# A nanobody against a Bacteroidota response regulatory domain

## The starting interface

The starting design was a 119-residue nanobody whose loops and framework lay against a response regulatory domain-containing protein from Bacteroidota.

Target sequence: MTKLFKFFLAICLIKKKIEMNIINNKLDKIDKTILIVDDNPDYLKEMEEVVGSFGFKTIIANGQKKAEEILEHTKPDLAIYDLVMEKDDSGFILSYRTKKKYPNLPIIMISAVTSKRGMTFSLDTKLEKQWIKADVFLPKGIRYDQLHREIEKLLKM

Starting nanobody: QVQLVESGGGLVQAGGSLRLSCAASGIISSINNMGWYRQAPGKERELVAGIFLIDGDLYYADSVKGRFTISRDNAKNTVYLQMNSLKPEDTAVYYCAAIRLSREFYRYWGQGTQVTVSS

Backbone model:
Amino acid sequence: MTKLFKFFLAICLIKKKIEMNIINNKLDKIDKTILIVDDNPDYLKEMEEVVGSFGFKTIIANGQKKAEEILEHTKPDLAIYDLVMEKDDSGFILSYRTKKKYPNLPIIMISAVTSKRGMTFSLDTKLEKQWIKADVFLPKGIRYDQLHREIEKLLKM
Amino acid sequence: QVQLVESGGGLVQAGGSLRLSCAASGIISSINNMGWYRQAPGKERELVAGIFLIDGDLYYADSVKGRFTISRDNAKNTVYLQMNSLKPEDTAVYYCAAIRLSREFYRYWGQGTQVTVSS
Repeated sequence: MTKLFKFFLAICLIKKKIEMNIINNKLDKIDKTILIVDDNPDYLKEMEEVVGSFGFKTIIANGQKKAEEILEHTKPDLAIYDLVMEKDDSGFILSYRTKKKYPNLPIIMISAVTSKRGMTFSLDTKLEKQWIKADVFLPKGIRYDQLHREIEKLLKM
Repeated sequence: QVQLVESGGGLVQAGGSLRLSCAASGIISSINNMGWYRQAPGKERELVAGIFLIDGDLYYADSVKGRFTISRDNAKNTVYLQMNSLKPEDTAVYYCAAIRLSREFYRYWGQGTQVTVSS
């Protein structure tokens, strides 16, 4: 009984140490601000919490129009856009306009859209990237540890 | 539903010029971008010039900069490619493309027009 209690205490202390190391790594990134844009308020709240848990500051916008207003006065370090918002092309238009204003700002496009009719939605060469001004396309079902790695890769961390 | 019809291809001597035309018809109000691709035998299709319809901004591949000019006639829904100082390596089938950005990425192709540049 005493030995089992010490074992649980040791696991708890290890867990707290792991959490502190994660917090310290996030503090190294606190200078980075991520703009998150989606017209779904529940998803915005979830993404704000998730991306915040990675150690980034977050700015949220509930659509293309609000995001464009924010970008007039604020340059984030990275942006995450939903593909379909007010209109079916809102994410593409927002991405295009963002890159015109901030050519080097990394953009992650997140989409629930999957290939239909055998079409593959792919950015397979520089050719497709010239039309679509997003750096990375990710599905909305992506694991958050993978999202974290994609964000760090684009920020060159 | 978008239909694209190219014209203006042909045989020309090196150093010469050709003007390609692409007439767009159908449901074209949702088209975001238009451009010209080319494909030489045994090579992949490549984008050589493009127009972003939202603001009229242009794209050119490095291999054609200064020699090719893309333009648009909004009244006729027609896009042109003026090709000057043509080289044998410009020999290819040239395809007009229209891009619709929606829930999915759609690319519509014309049937292509042959451009042959003799040395």

Numbering is sequential along each chain, not antibody-style. All structures and binding effects described here were computed, not measured.

The binder's Asn33, Tyr37, Leu47, Phe52, Ile99 and Phe105 surrounded target Trp131. In CDR2, Asp55 and Asp57 formed salt bridges with target Lys100, while in CDR3, Arg103 and Arg107 paired with target Asp88 and Glu128. Each step substituted residues in the running best, initially this design.

## The loops around target Phe92 and Trp131

Step 1 was Leu101Glu + Arg103Asn in CDR3. Leu101 had rested against target Phe92 and Ile132, and Arg103 against target Val84 and Asp88. The predicted effect on binding, judged against the running best, was a large reduction. Glu101 hydrogen-bonded to target Ser90 but left Ile132, and Asn103 made no salt bridge. Placing a charge on a nonpolar patch and losing an ion pair probably both hurt.

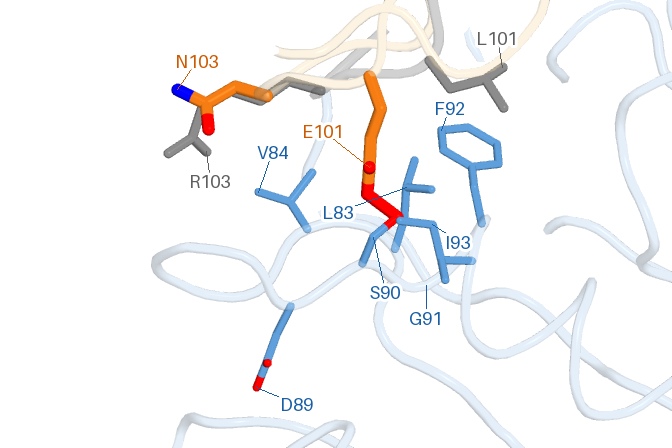
Leu101Glu + Arg103Asn near target Val84, Ser90 and Phe92, with old side chains gray, new ones orange and target residues blue. These views use one predicted model apiece and draw its polar contacts as dashes; the description keeps to bonds found in a majority of the models.

Step 2 was Tyr59Phe + Tyr106Leu. Tyr59 in CDR2 had touched target Gln130, while Tyr106 in CDR3 had no lasting contact. Put simply, the pair made the binder stick more tightly in the model, and it became the running best. Phe59 also reached target Leu127 and Trp131, whereas Leu106 stayed free. A more hydrophobic ring may have suited that helix, although neither substitution was tested alone.

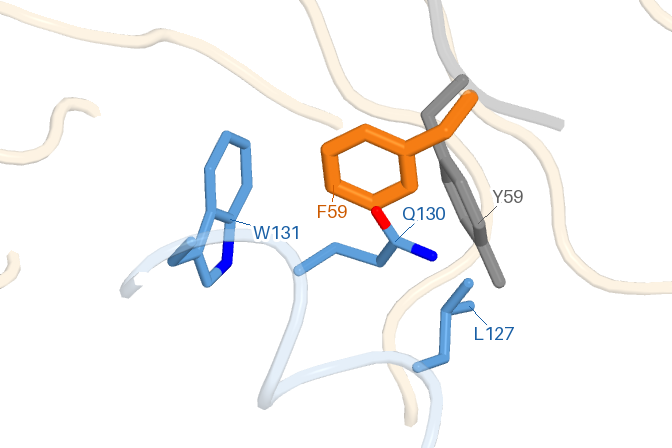
Tyr59Phe beside target Leu127, Gln130 and Trp131.

Step 3 was Gly35Gln + Asp57Ser. Gly35 in CDR1 had grazed target Trp131, and Asp57 had paired with target Lys100. These substitutions were expected to lower affinity sharply. Gln35 pressed against Trp131, Ser57 lay against target Tyr96, and the binder shifted, losing the hydrogen bonds of its Tyr37. Crowding and the missing salt bridge were both plausible causes.

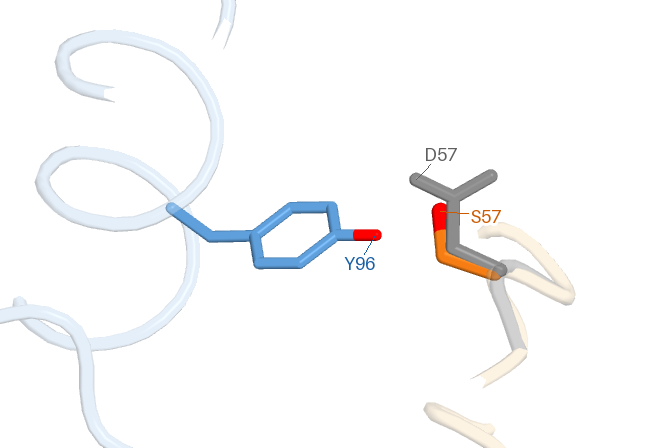
Asp57Ser beside target Tyr96, with the old binder overlaid on the new pose.

Step 4 was Phe59Tyr + Glu104Asp. Phe59 had contacted target Leu127, Gln130 and Trp131, while Glu104 in CDR3 had skimmed target Arg117 and Gly118. With this pair engineered in, the target was predicted to find an essentially unchanged partner, and the running best stood. Tyr59 retained only Gln130, and Asp104 held no steady contact. The ring's extra contacts therefore seemed modest in value, unless the substitutions offset each other.

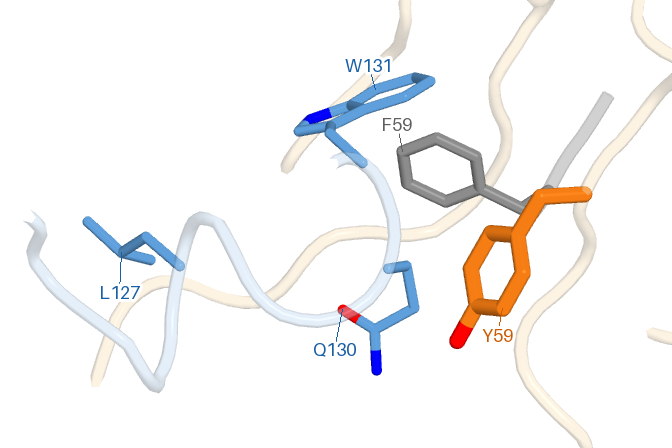
Phe59Tyr beside target Leu127, Gln130 and Trp131.

Step 5 was Leu101Phe + Ser102Gly. Leu101 had leaned on target Phe92, and Ser102 had brushed target Leu83, Asp88 and Phe92. In this variant, computed recognition of the target was intact but no better, so neither substitution was kept. Phe101 added target Trp131 and Ile132, while Gly102 remained marginal. The patch apparently accepted a larger hydrophobic group.

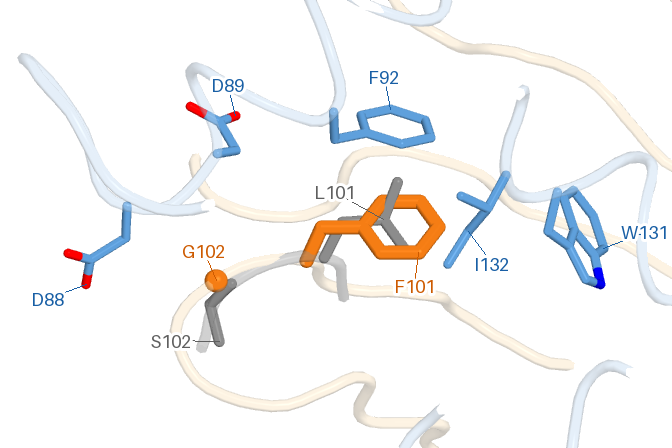
Leu101Phe + Ser102Gly near target Asp88, Phe92, Trp131 and Ile132.

## CDR2 and the middle of CDR3

Step 6 was Phe52Val + Glu104Asp. Phe52 had spanned target Tyr96, Gln130 and Trp131, while Glu104 had only skirted target Arg117 and Gly118. The modelled effect on binding was an improvement, giving a new running best. Val52 kept Tyr96 and Trp131, Asp104 met target Val113 and hydrogen-bonded to Thr114, and binder Asn33 bonded to the Trp131 backbone. Asp104 had made no such contacts in step 4, so the smaller residue at 52 may have let the loops settle differently.

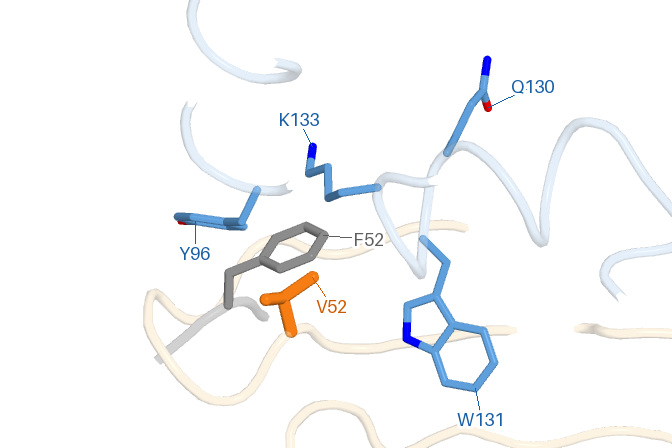
Phe52Val among target Tyr96, Gln130, Trp131 and Lys133.

Step 7 was Phe59Tyr + Leu106Glu. Phe59 now lay against target Gln130 and Trp131, and Leu106 against target Thr120. Put simply, the binder was predicted to stick far less tightly. Tyr59 added a hydrogen bond to target Lys133, but Glu106 lost contact, and binder Phe105 left target Leu83 and Met109. Since tyrosine had been tolerated in step 4, disturbance of CDR3 by the new charge seemed the likelier cause.

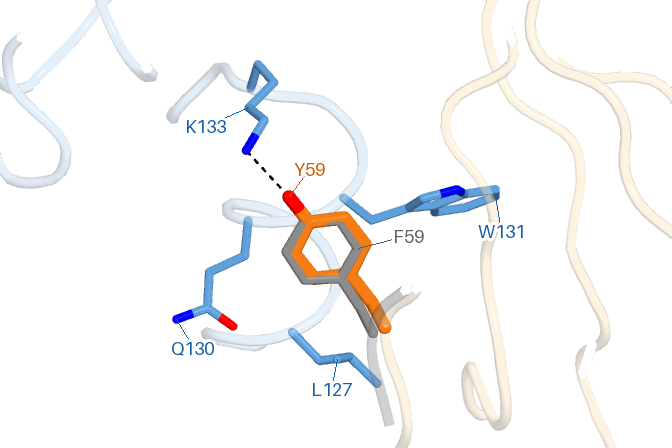
Phe59Tyr near target Gln130, Trp131 and Lys133.

Step 8 was Ile54Glu + Arg107Glu. Ile54 in CDR2 had lightly touched target Ile93 and Tyr96, while Arg107 had lain on target Phe121 and paired with Glu128. The substitutions were expected to lower affinity greatly. The binder moved: Glu54 only grazed Tyr96, and Glu107 bonded to the target's Thr120 backbone but had no salt bridge. Reversing the charge opposite Glu128 probably replaced attraction with repulsion, though Glu54 may have contributed.

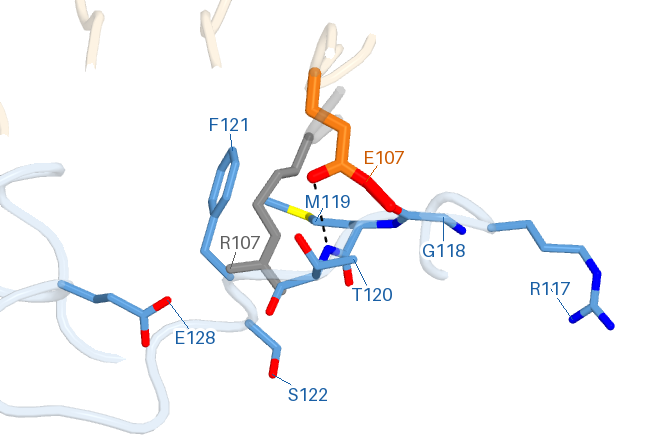
Arg107Glu near target Thr120, Phe121 and Glu128.

Step 9 was Gly50Asp + Asp104Glu. Gly50 in CDR2 had sat at the edge of target Trp131, and Asp104 had engaged target Val113 and Thr114. With these engineered in, the target was predicted to find a much looser partner. No reliable pose emerged, so new contacts could not be assigned. A carboxylate may have been hard to accommodate beside the tryptophan.

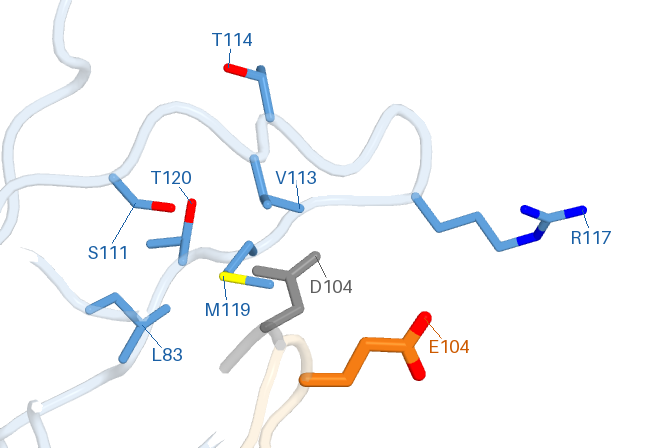
Asp104Glu with target Val113, Thr114 and Arg117.

Step 10 was Ser102Arg + Asp104Glu. Ser102 had been in slight contact with target Leu83, Asp88 and Asp89, and Asp104 had bonded to target Thr114. In this variant, modelled recognition was poorer. Arg102 lay against both aspartates without a salt bridge, Glu104 lost Thr114, and binder Arg103 lost its backbone bond to Asp88. The longer side chains probably unseated the loop. The milder decline also suggested that Gly50Asp had contributed in step 9.

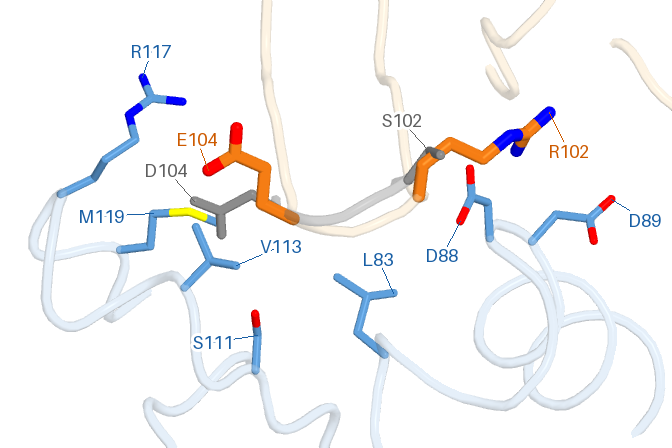
Ser102Arg + Asp104Glu near target Asp88, Asp89 and Val113.

Step 11 was Phe59Tyr + Arg103Ser. Phe59 had covered target Gln130 and Trp131, while Arg103 had lain along target Asp88, its backbone bonding to Asp88 and Ser111. The computed effect on binding was a large reduction. Tyr59 again bonded to target Lys133, but Ser103 made only glancing contacts, and binder Phe105 left target Leu83, Met109 and Ile110. Arginine may have braced the loop in a way serine could not.

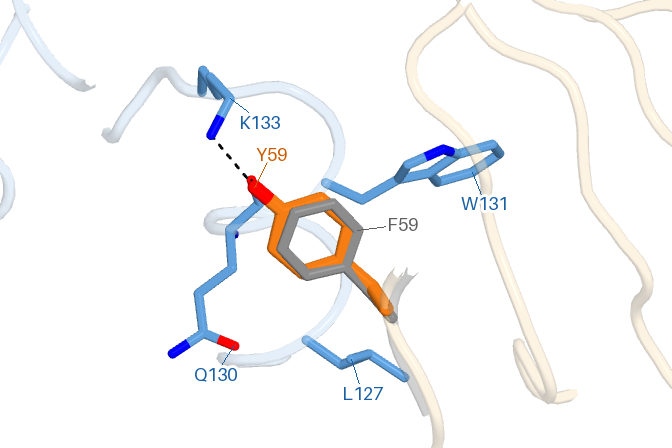
Phe59Tyr with target Leu127, Gln130, Trp131 and Lys133.

## The target's Tyr96 helix and strands

Step 12 was Ile28Thr + Ile54Leu. Ile28 in CDR1 had no persistent contact, and Ile54 had merely brushed target Ile93 and Tyr96. Put simply, the pair made the binder stick more tightly in the prediction, and it became the running best. Thr28 stayed clear, Leu54 settled against Tyr96, and binder Asp57 gained a hydrogen bond to that tyrosine. Leucine's branching, farther from the backbone, may have fitted the ring better, though its effect was not isolated.

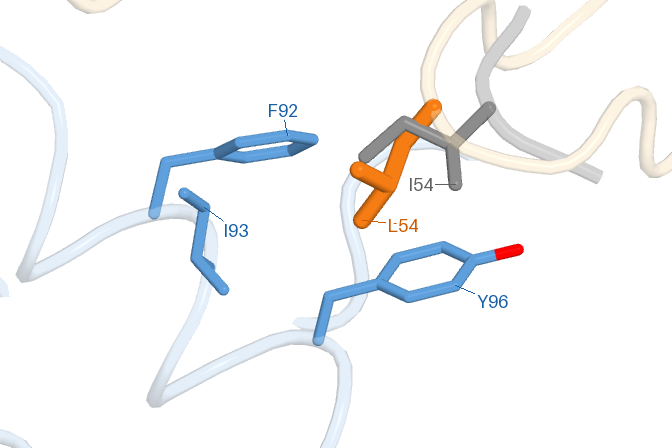
Ile54Leu beside target Phe92, Ile93 and Tyr96.

Step 13 was Asp57Asn + Phe105Leu. Asp57 had engaged target Tyr96 and Lys100. Phe105 had nestled among target Leu83, Met109, Ile110, Ser111, Met119 and Phe137, with backbone bonds to Gly118, Thr120 and Phe121. The substitutions were expected to lower affinity steeply. Asn57 kept Tyr96 but lost the salt bridge, Leu105 touched only Phe121, and binder Arg103 came away from target Asp88. The lost charge and an underfilled pocket probably both mattered.

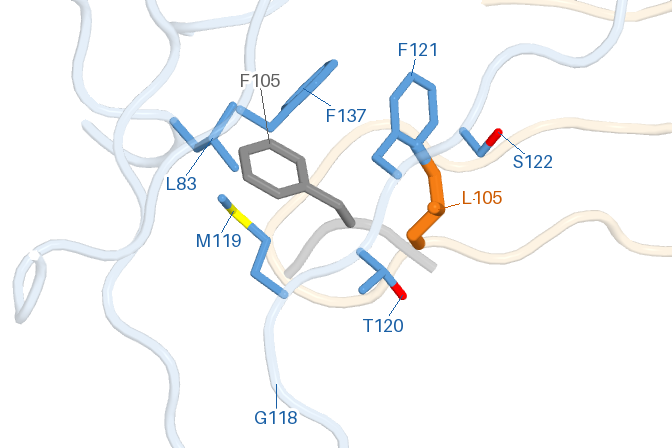
Phe105Leu near target Leu83, Met119, Phe121 and Phe137.

Step 14 was Phe59Val + Phe105Pro. Phe59 had rested on target Gln130 and Trp131, and Phe105 had filled the pocket just described. With this pair engineered in, the target was predicted to find a looser partner. Val59 kept both contacts and added target Leu127. Pro105 touched target Leu83, Phe121 and Phe137 but lost the backbone bonds. Like leucine, proline seemed an incomplete replacement for the aromatic ring, and it also lacked an amide hydrogen to donate.

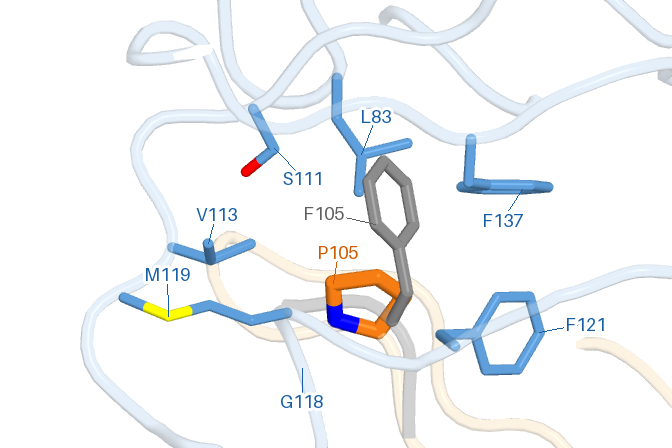
Phe105Pro near target Leu83, Phe121 and Phe137.

Step 15 was Leu101Met + Asp104Tyr. Leu101 had contacted target Phe92, Ile132 and Phe137, while Asp104 had touched target Val113 and Gly118 and bonded to Thr114. In this variant, predicted recognition was much poorer. Met101 lost Phe137, Tyr104 retained only Val113, and binder Arg103 again left target Asp88. Position 101 had already tolerated another hydrophobic residue, so bulky Tyr104 was the stronger suspect.

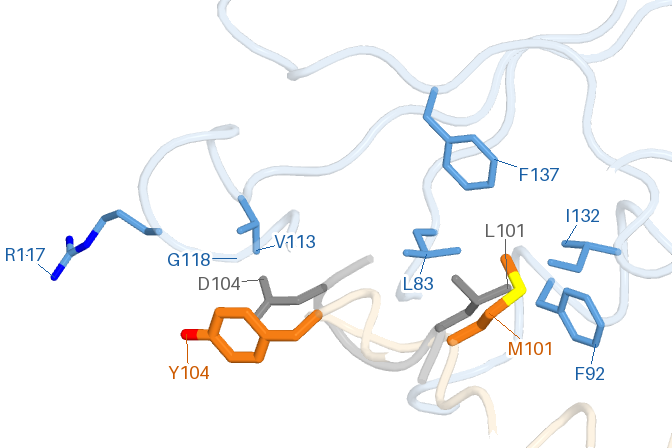
Leu101Met + Asp104Tyr near target Phe92, Val113, Ile132 and Phe137.

## The whole interface

The best design came from step 12 and carried Ile28Thr + Phe52Val + Ile54Leu + Tyr59Phe + Glu104Asp + Tyr106Leu. It was predicted to bind far better than the start, with a confidently modelled interface.

Final nanobody: QVQLVESGGGLVQAGGSLRLSCAASGITSSINNMGWYRQAPGKERELVAGIVLLDGDLFYADSVKGRFTISRDNAKNTVYLQMNSLKPEDTAVYYCAAIRLSRDFLRYWGQGTQVTVSS

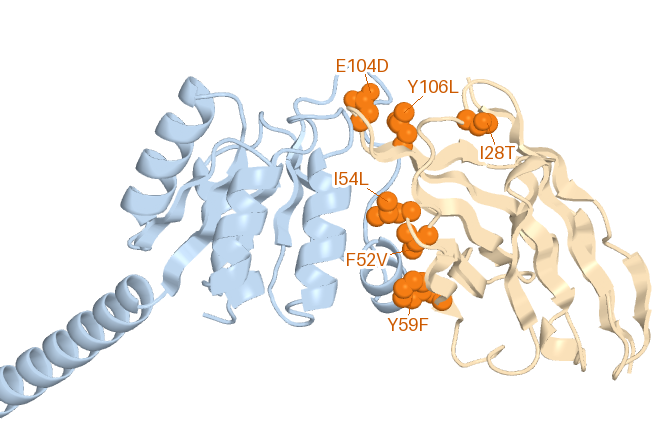
The final complex, with the target pale blue, the binder pale orange and side chains that differ from the start as orange spheres.

Although substitutions were always paired, the predictions favored a recognizable pattern. In CDR3, they favored leucine or phenylalanine at 101 against target Phe92 and Ile132, arginine at 103 along target Asp88, and a short aspartate at 104 for target Thr114. Phenylalanine at 105 suited the hydrophobic pocket by the target's strands, and arginine at 107 complemented target Glu128.

In CDR2, they favored aliphatic residues at 52 and 54 against target Tyr96, aspartates at 55 and 57 facing target Lys100, and a hydrophobic contact from 59 to target Trp131. They disfavored variants that replaced the binder's glycines at 35 or 50 beside that tryptophan, put glutamate at 54, 101, 106 or 107, removed the charge at 57, or shrank the side chains at 103 or 105.